The target is a DUF4183 domain-containing protein from Paenibacillaceae.

Target sequence: MPIVVPFEASRKFVTTAGQGTGSDASFSIAATSFIDDTGNSAIAFPNRYSYYLLDINGVLQLSSASTVSGNSITIPNGDTLDANIPILVEFIVN

Starting minibinder sequence: QSDFERFYPGGFSIAQLRFMVRAAENSVASLERRFRRNGMTPAARRELRYNRDMLASFRRMLRRAQ

A model of the two together, with the target as the first chain:
Amino acid sequence: MPIVVPFEASRKFVTTAGQGTGSDASFSIAATSFIDDTGNSAIAFPNRYSYYLLDINGVLQLSSASTVSGNSITIPNGDTLDANIPILVEFIVN
Amino acid sequence: QSDFERFYPGGFSIAQLRFMVRAAENSVASLERRFRRNGMTPAARRELRYNRDMLASFRRMLRRAQ
Repeated sequence: MPIVVPFEASRKFVTTAGQGTGSDASFSIAATSFIDDTGNSAIAFPNRYSYYLLDINGVLQLSSASTVSGNSITIPNGDTLDANIPILVEFIVN
Repeated sequence: QSDFERFYPGGFSIAQLRFMVRAAENSVASLERRFRRNGMTPAARRELRYNRDMLASFRRMLRRAQ
């Protein structure tokens, strides 16, 4: 049997707000600033996924609160967050 | 109020948990310093309790993973 990848597999990425750059609408955090599921610095976010979830300091955000593009996540006004606040991005991959 | 254990049952790696524990420790320390300077309002109490609960949750998850 070909290996069927778990099709609601979770890919988790963690960082802190202080790893972000920019301000206001352009505030973003590079994927390489996150620690991935293997415990290493991530290289990139998944190319394909069903959806993602953003958690800021334990509070799940509406999908309209961010955008993910290429190697980063953009979080408008994330520059106002305390630098130590944990940021989690979870991709649901199939 | 988020519960990382409930929302993310697949869990986190030990390295991720150590990172999150350190981040939460730093947040709590920062809030405690602010309380000492500015006093404890009801909002400050809620914020500190929330962050302490999150730290405790990450510490529990780390203990289980080790």

All structures and outcomes here were computed, not measured, with each effect coming from a comparison of predicted interfaces.

## Mutant 1: positions 20 and 23

When the binder was given arginine in place of Met20 and leucine in place of Ala23, predicted affinity fell sharply. Met20 had rested against target Val14, while Ala23 had grazed target Thr16 and Asn84. No reliable binding pose emerged, and either the new charge or the added bulk could have been responsible.

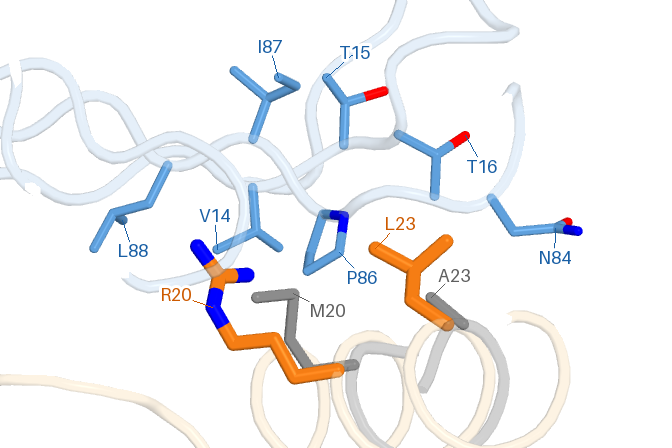
Arg20 and Leu23 (orange) overlaid on the earlier pose with the old side chains (gray), near target Val14, Thr16 and Asn84 (blue). Dashes in these pictures mark polar contacts in a single prediction; the text follows the consensus of the predictions, so the two can differ.

## Mutant 2: positions 20 and 26

For serine in place of both Met20 and Asn26, the predicted verdict was a much poorer binder. The original residues had touched target Val14 and Asn84, respectively, and the mutant could not be placed with confidence. Losing hydrophobic cover on Val14 was a plausible cause, though the mutations were not separated.

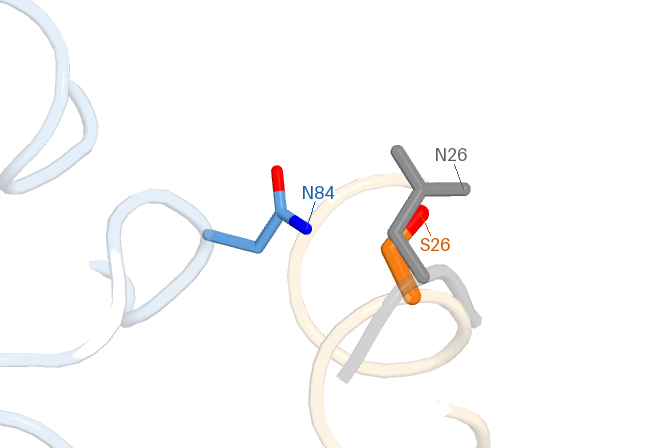
Serine in place of Asn26, beside target Asn84.

## Mutant 3: positions 4 and 23

As a result of tyrosine in place of both Phe4 and Ala23, computed affinity decreased steeply. Phe4 had lain against target Asp55, Gly58 and Leu88. Without a trustworthy pose, an extra hydroxyl there and a large ring at position 23 both remained suspects.

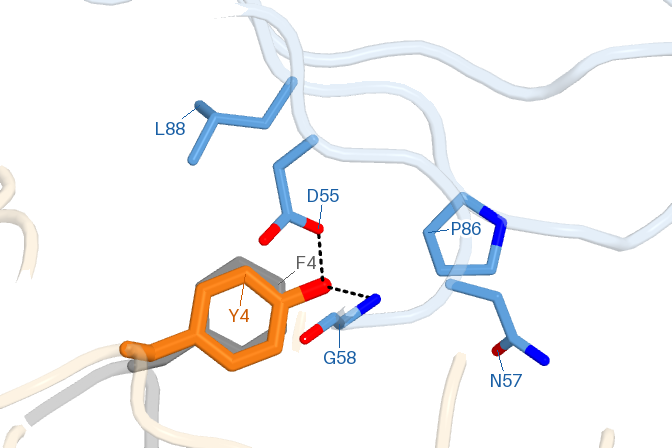
Tyrosine in place of Phe4, near target Asp55, Gly58 and Leu88.

## Mutant 4: position 23

With leucine in place of Ala23 alone, predicted binding was far weaker than for the starting design, and no convincing complex formed. This mutation was therefore enough to account for the first mutant's result. There was probably little room for a larger side chain beside target Thr16 and Asn84.

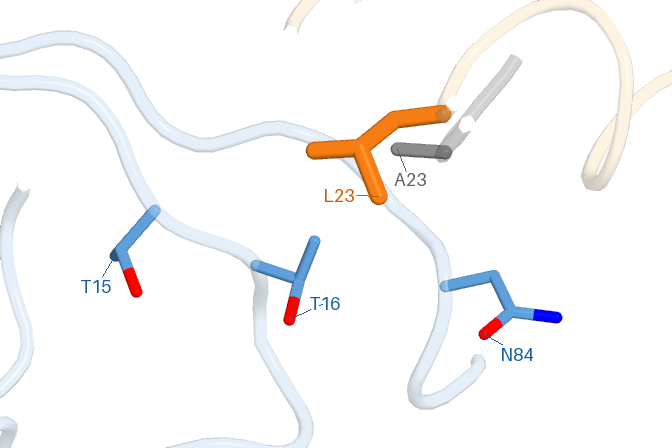
Leucine in place of Ala23, near target Thr15, Thr16 and Asn84.

## Mutant 5: positions 16 and 19

When leucine was put in place of both Gln16 and Phe19, modelled affinity dropped steeply and the pose became uncertain. Gln16 had hydrogen-bonded to the backbone of target Lys12, Ile35 and Asp36, which a leucine side chain cannot do. Phe19 had covered target Val14, Thr15, Thr16 and Ile35, so either loss could have mattered.

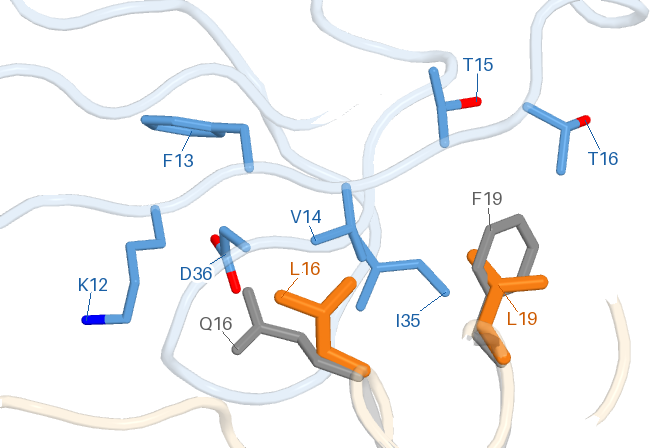
Leu16 and Leu19 overlaid on the earlier pose, near target Lys12, Val14, Ile35 and Asp36.

## Mutant 6: positions 20 and 30

The predicted verdict on leucine in place of Met20 and alanine in place of Ser30 was a greatly improved binder, which became the best design so far. Both sat in the second helix, where Leu20 kept the contact with target Val14 and Ala30 gave up a faint one with target Asp82. The contacts did not explain the gain, although leucine is less flexible than methionine and alanine favors helices.

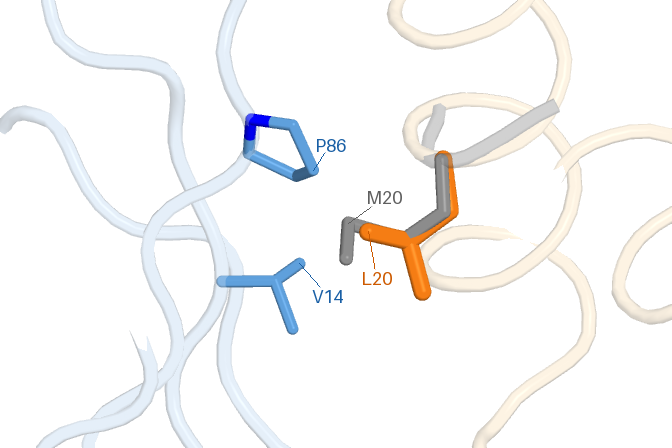
Leucine in place of Met20, near target Val14 and Pro86.

## Mutant 7: position 27

As a result of phenylalanine in place of Ser27, predicted affinity increased, and the mutation was carried forward. This second-helix position traded a hydrogen bond to the backbone of target Asn84 for packing against target loop residues Asp82, Asn84 and Ile85. Binder Asn51 also gained a hydrogen bond to target Asn57. The added buried surface probably outweighed the lost bond.

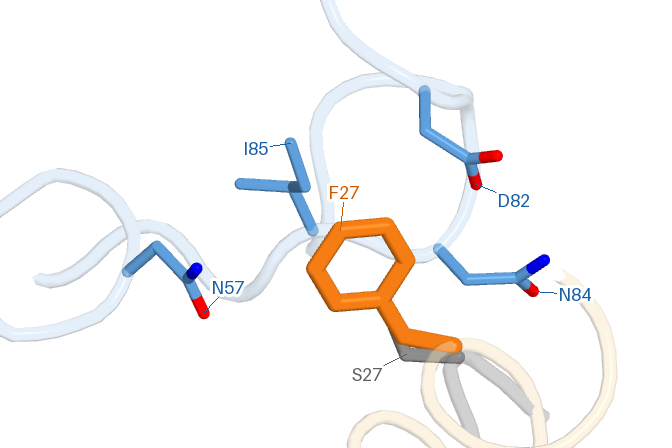
Phenylalanine in place of Ser27, with target Asn57, Asp82, Asn84 and Ile85.

## Mutant 8: position 27

With valine in place of Phe27, modelled binding was about the same as for the best design so far, so Phe27 stayed. Valine still reached target Asn84 and Ile85 but not Asp82, suggesting that a smaller hydrophobic contact with this loop was sufficient.

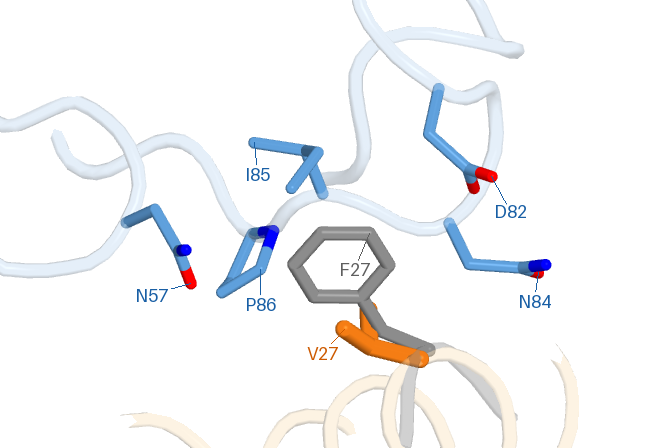
Valine in place of Phe27, near target Asp82, Asn84 and Ile85.

## Mutant 9: position 23

When histidine was put in place of Ala23, predicted affinity fell. His23 pressed against target Thr16 and Asn84 and hydrogen-bonded to the latter, while binder Tyr50 gained a hydrogen bond to the backbone of target Gly58. However, binder Phe27 lost its contact with Asn84, so crowding may have cost more than the new bonds returned.

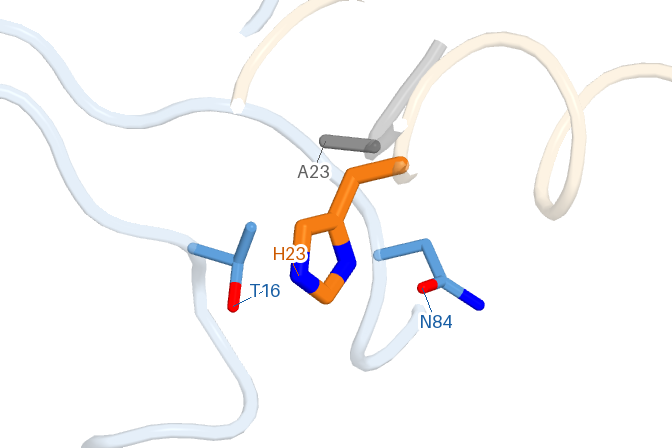
Histidine in place of Ala23, beside target Thr16 and Asn84.

## Mutant 10: position 26

For glycine in place of Asn26, the computed verdict was an equivalent binder, and Asn26 was kept. Contact with target Asn84 dwindled, and binder Tyr8 lost a hydrogen bond to target Asp55. Neither interaction appeared essential.

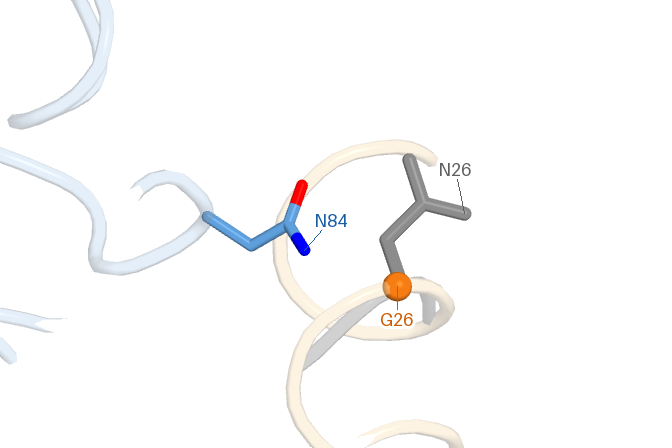
Glycine in place of Asn26, beside target Asn84.

## Mutant 11: position 20

As a result of histidine in place of Leu20, expected affinity decreased sharply, leaving no dependable pose. Leucine had sat against Val14 on a target strand, and a polar ring was probably a poor partner for that hydrophobic side chain. This fitted the earlier arginine and serine results, although both involved a second mutation.

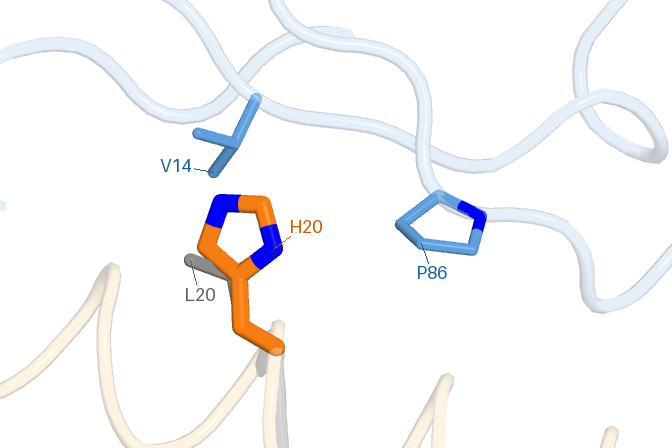
His20 overlaid on the earlier pose, near target Val14 and Pro86.

## Mutant 12: position 12

With glutamine in place of Phe12, predicted binding was far weaker than for the best design so far, and the complex could not be modelled confidently. From a binder loop, Phe12 had contacted target Lys12, Val14 and Leu88. An amide presumably could not replace the ring on that largely nonpolar surface.

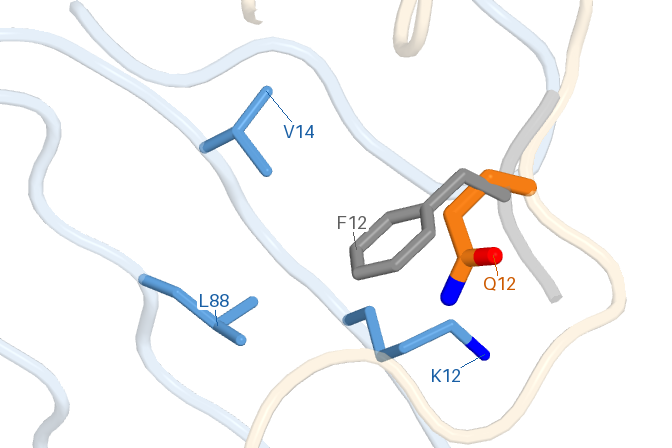
Gln12 overlaid on the earlier pose, near target Lys12, Val14 and Leu88.

## Mutant 13: position 4

When the first helix carried leucine in place of Phe4, computed affinity held, and Phe4 stayed. Leucine kept the contact with target Leu88 but lost those with Asp55 and Gly58, and binder Tyr8 lost its hydrogen bond to Asp55. Covering Leu88 may have been this position's main job.

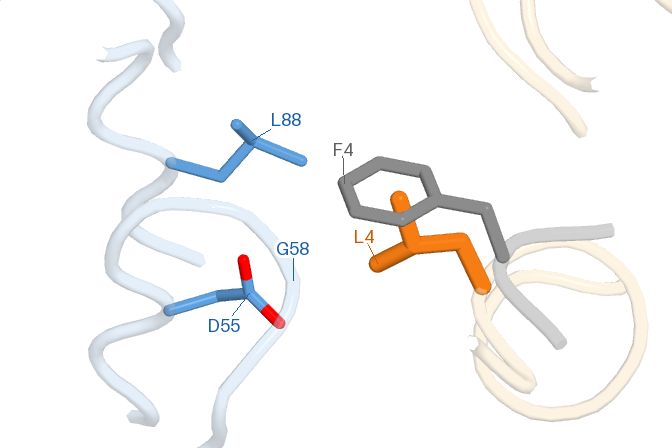
Leucine in place of Phe4, near target Asp55, Gly58 and Leu88.

## Mutant 14: position 19

The predicted verdict on tyrosine in place of Phe19 was a comparable binder, so the mutation was not kept. Tyr19 added hydrogen bonds to target Thr15 and Thr16 and still touched Ile35, but no longer covered Val14. The polar gains and hydrophobic loss may have cancelled out.

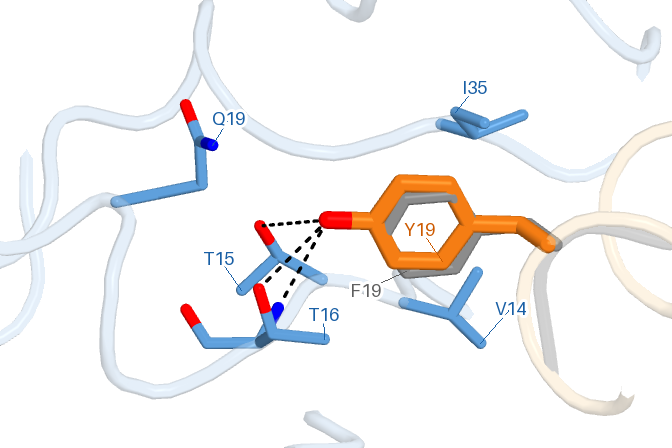
Tyrosine in place of Phe19, near target Val14, Thr15, Thr16 and Ile35.

## Mutant 15: position 7

As a result of arginine in place of Phe7, modelled affinity increased, giving a new best design so far. Phe7, in the first helix, had made no lasting contact. Arg7 formed a salt bridge with target Asp55, hydrogen-bonded to the backbone of Gly58 and lay against Leu60, which likely explained the gain. Elsewhere, binder Phe58 met target Pro86, while binder Met54 left target Asn57.

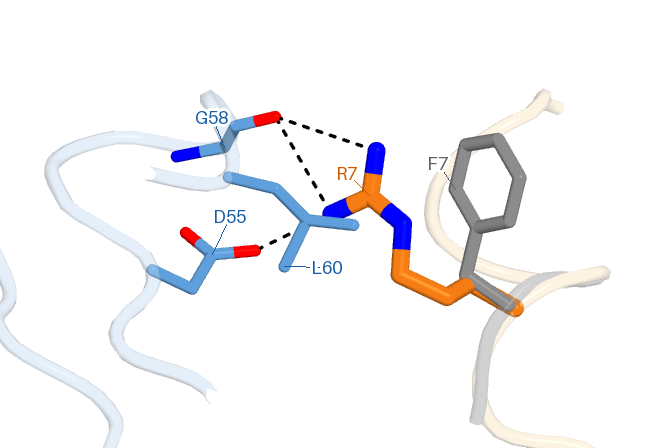
Arginine in place of Phe7, near target Asp55, Gly58 and Leu60.

## Mutant 16: positions 26 and 30

With aspartate in place of Asn26 and serine in place of Ala30, predicted binding roughly matched the best design so far, and neither mutation was kept. Position 26 still leaned on target Asn84, and either residue at 30 only brushed target Asp82. Restoring serine without apparent cost hinted that Leu20 drove the sixth mutant's gain, though this was not an isolated test.

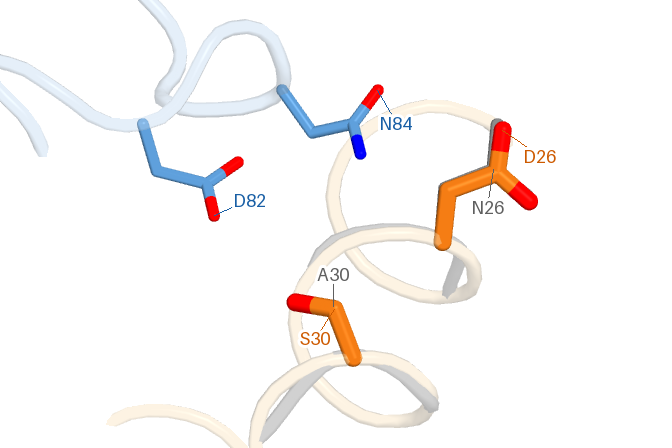
Aspartate in place of Asn26 and serine in place of Ala30, near target Asp82 and Asn84.

## What this target wants from a binder

The best design overall was mutant 15, which carried Arg7, Leu20, Phe27 and Ala30 and was predicted to bind far better than the start.

Final sequence: QSDFERRYPGGFSIAQLRFLVRAAENFVAALERRFRRNGMTPAARRELRYNRDMLASFRRMLRRAQ

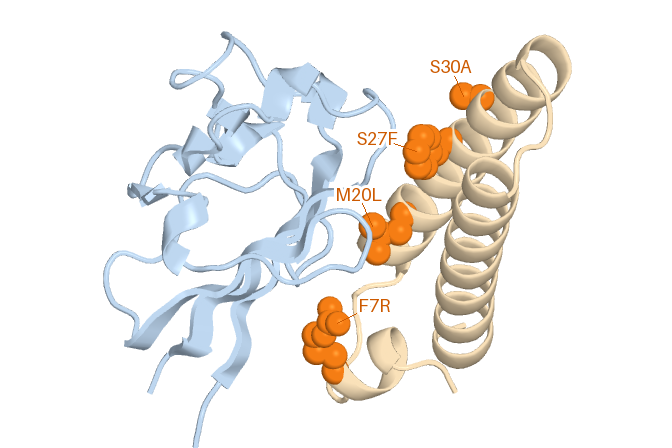
The final complex, with the target pale blue, the binder pale orange and side chains that differ from the start as orange spheres.

The predictions favored hydrophobic cover over target Val14 and Leu88, supplied by binder Phe12, Leu20 and either phenylalanine or leucine at position 4. They also favored arginine at 7, facing target Asp55, and phenylalanine or valine at 27, against target Ile85. Position 19 accepted phenylalanine or tyrosine. Binder Gln16, with its hydrogen bonds to the target backbone, looked worth keeping, although it was never changed alone.

Binder position 26 was tolerant, and 30 seemed to accept alanine or serine. The things to avoid, by these predictions, were polar side chains at 12 or 20, leucine at 16 and 19 together, and bulky replacements for Ala23, even one that added hydrogen bonds.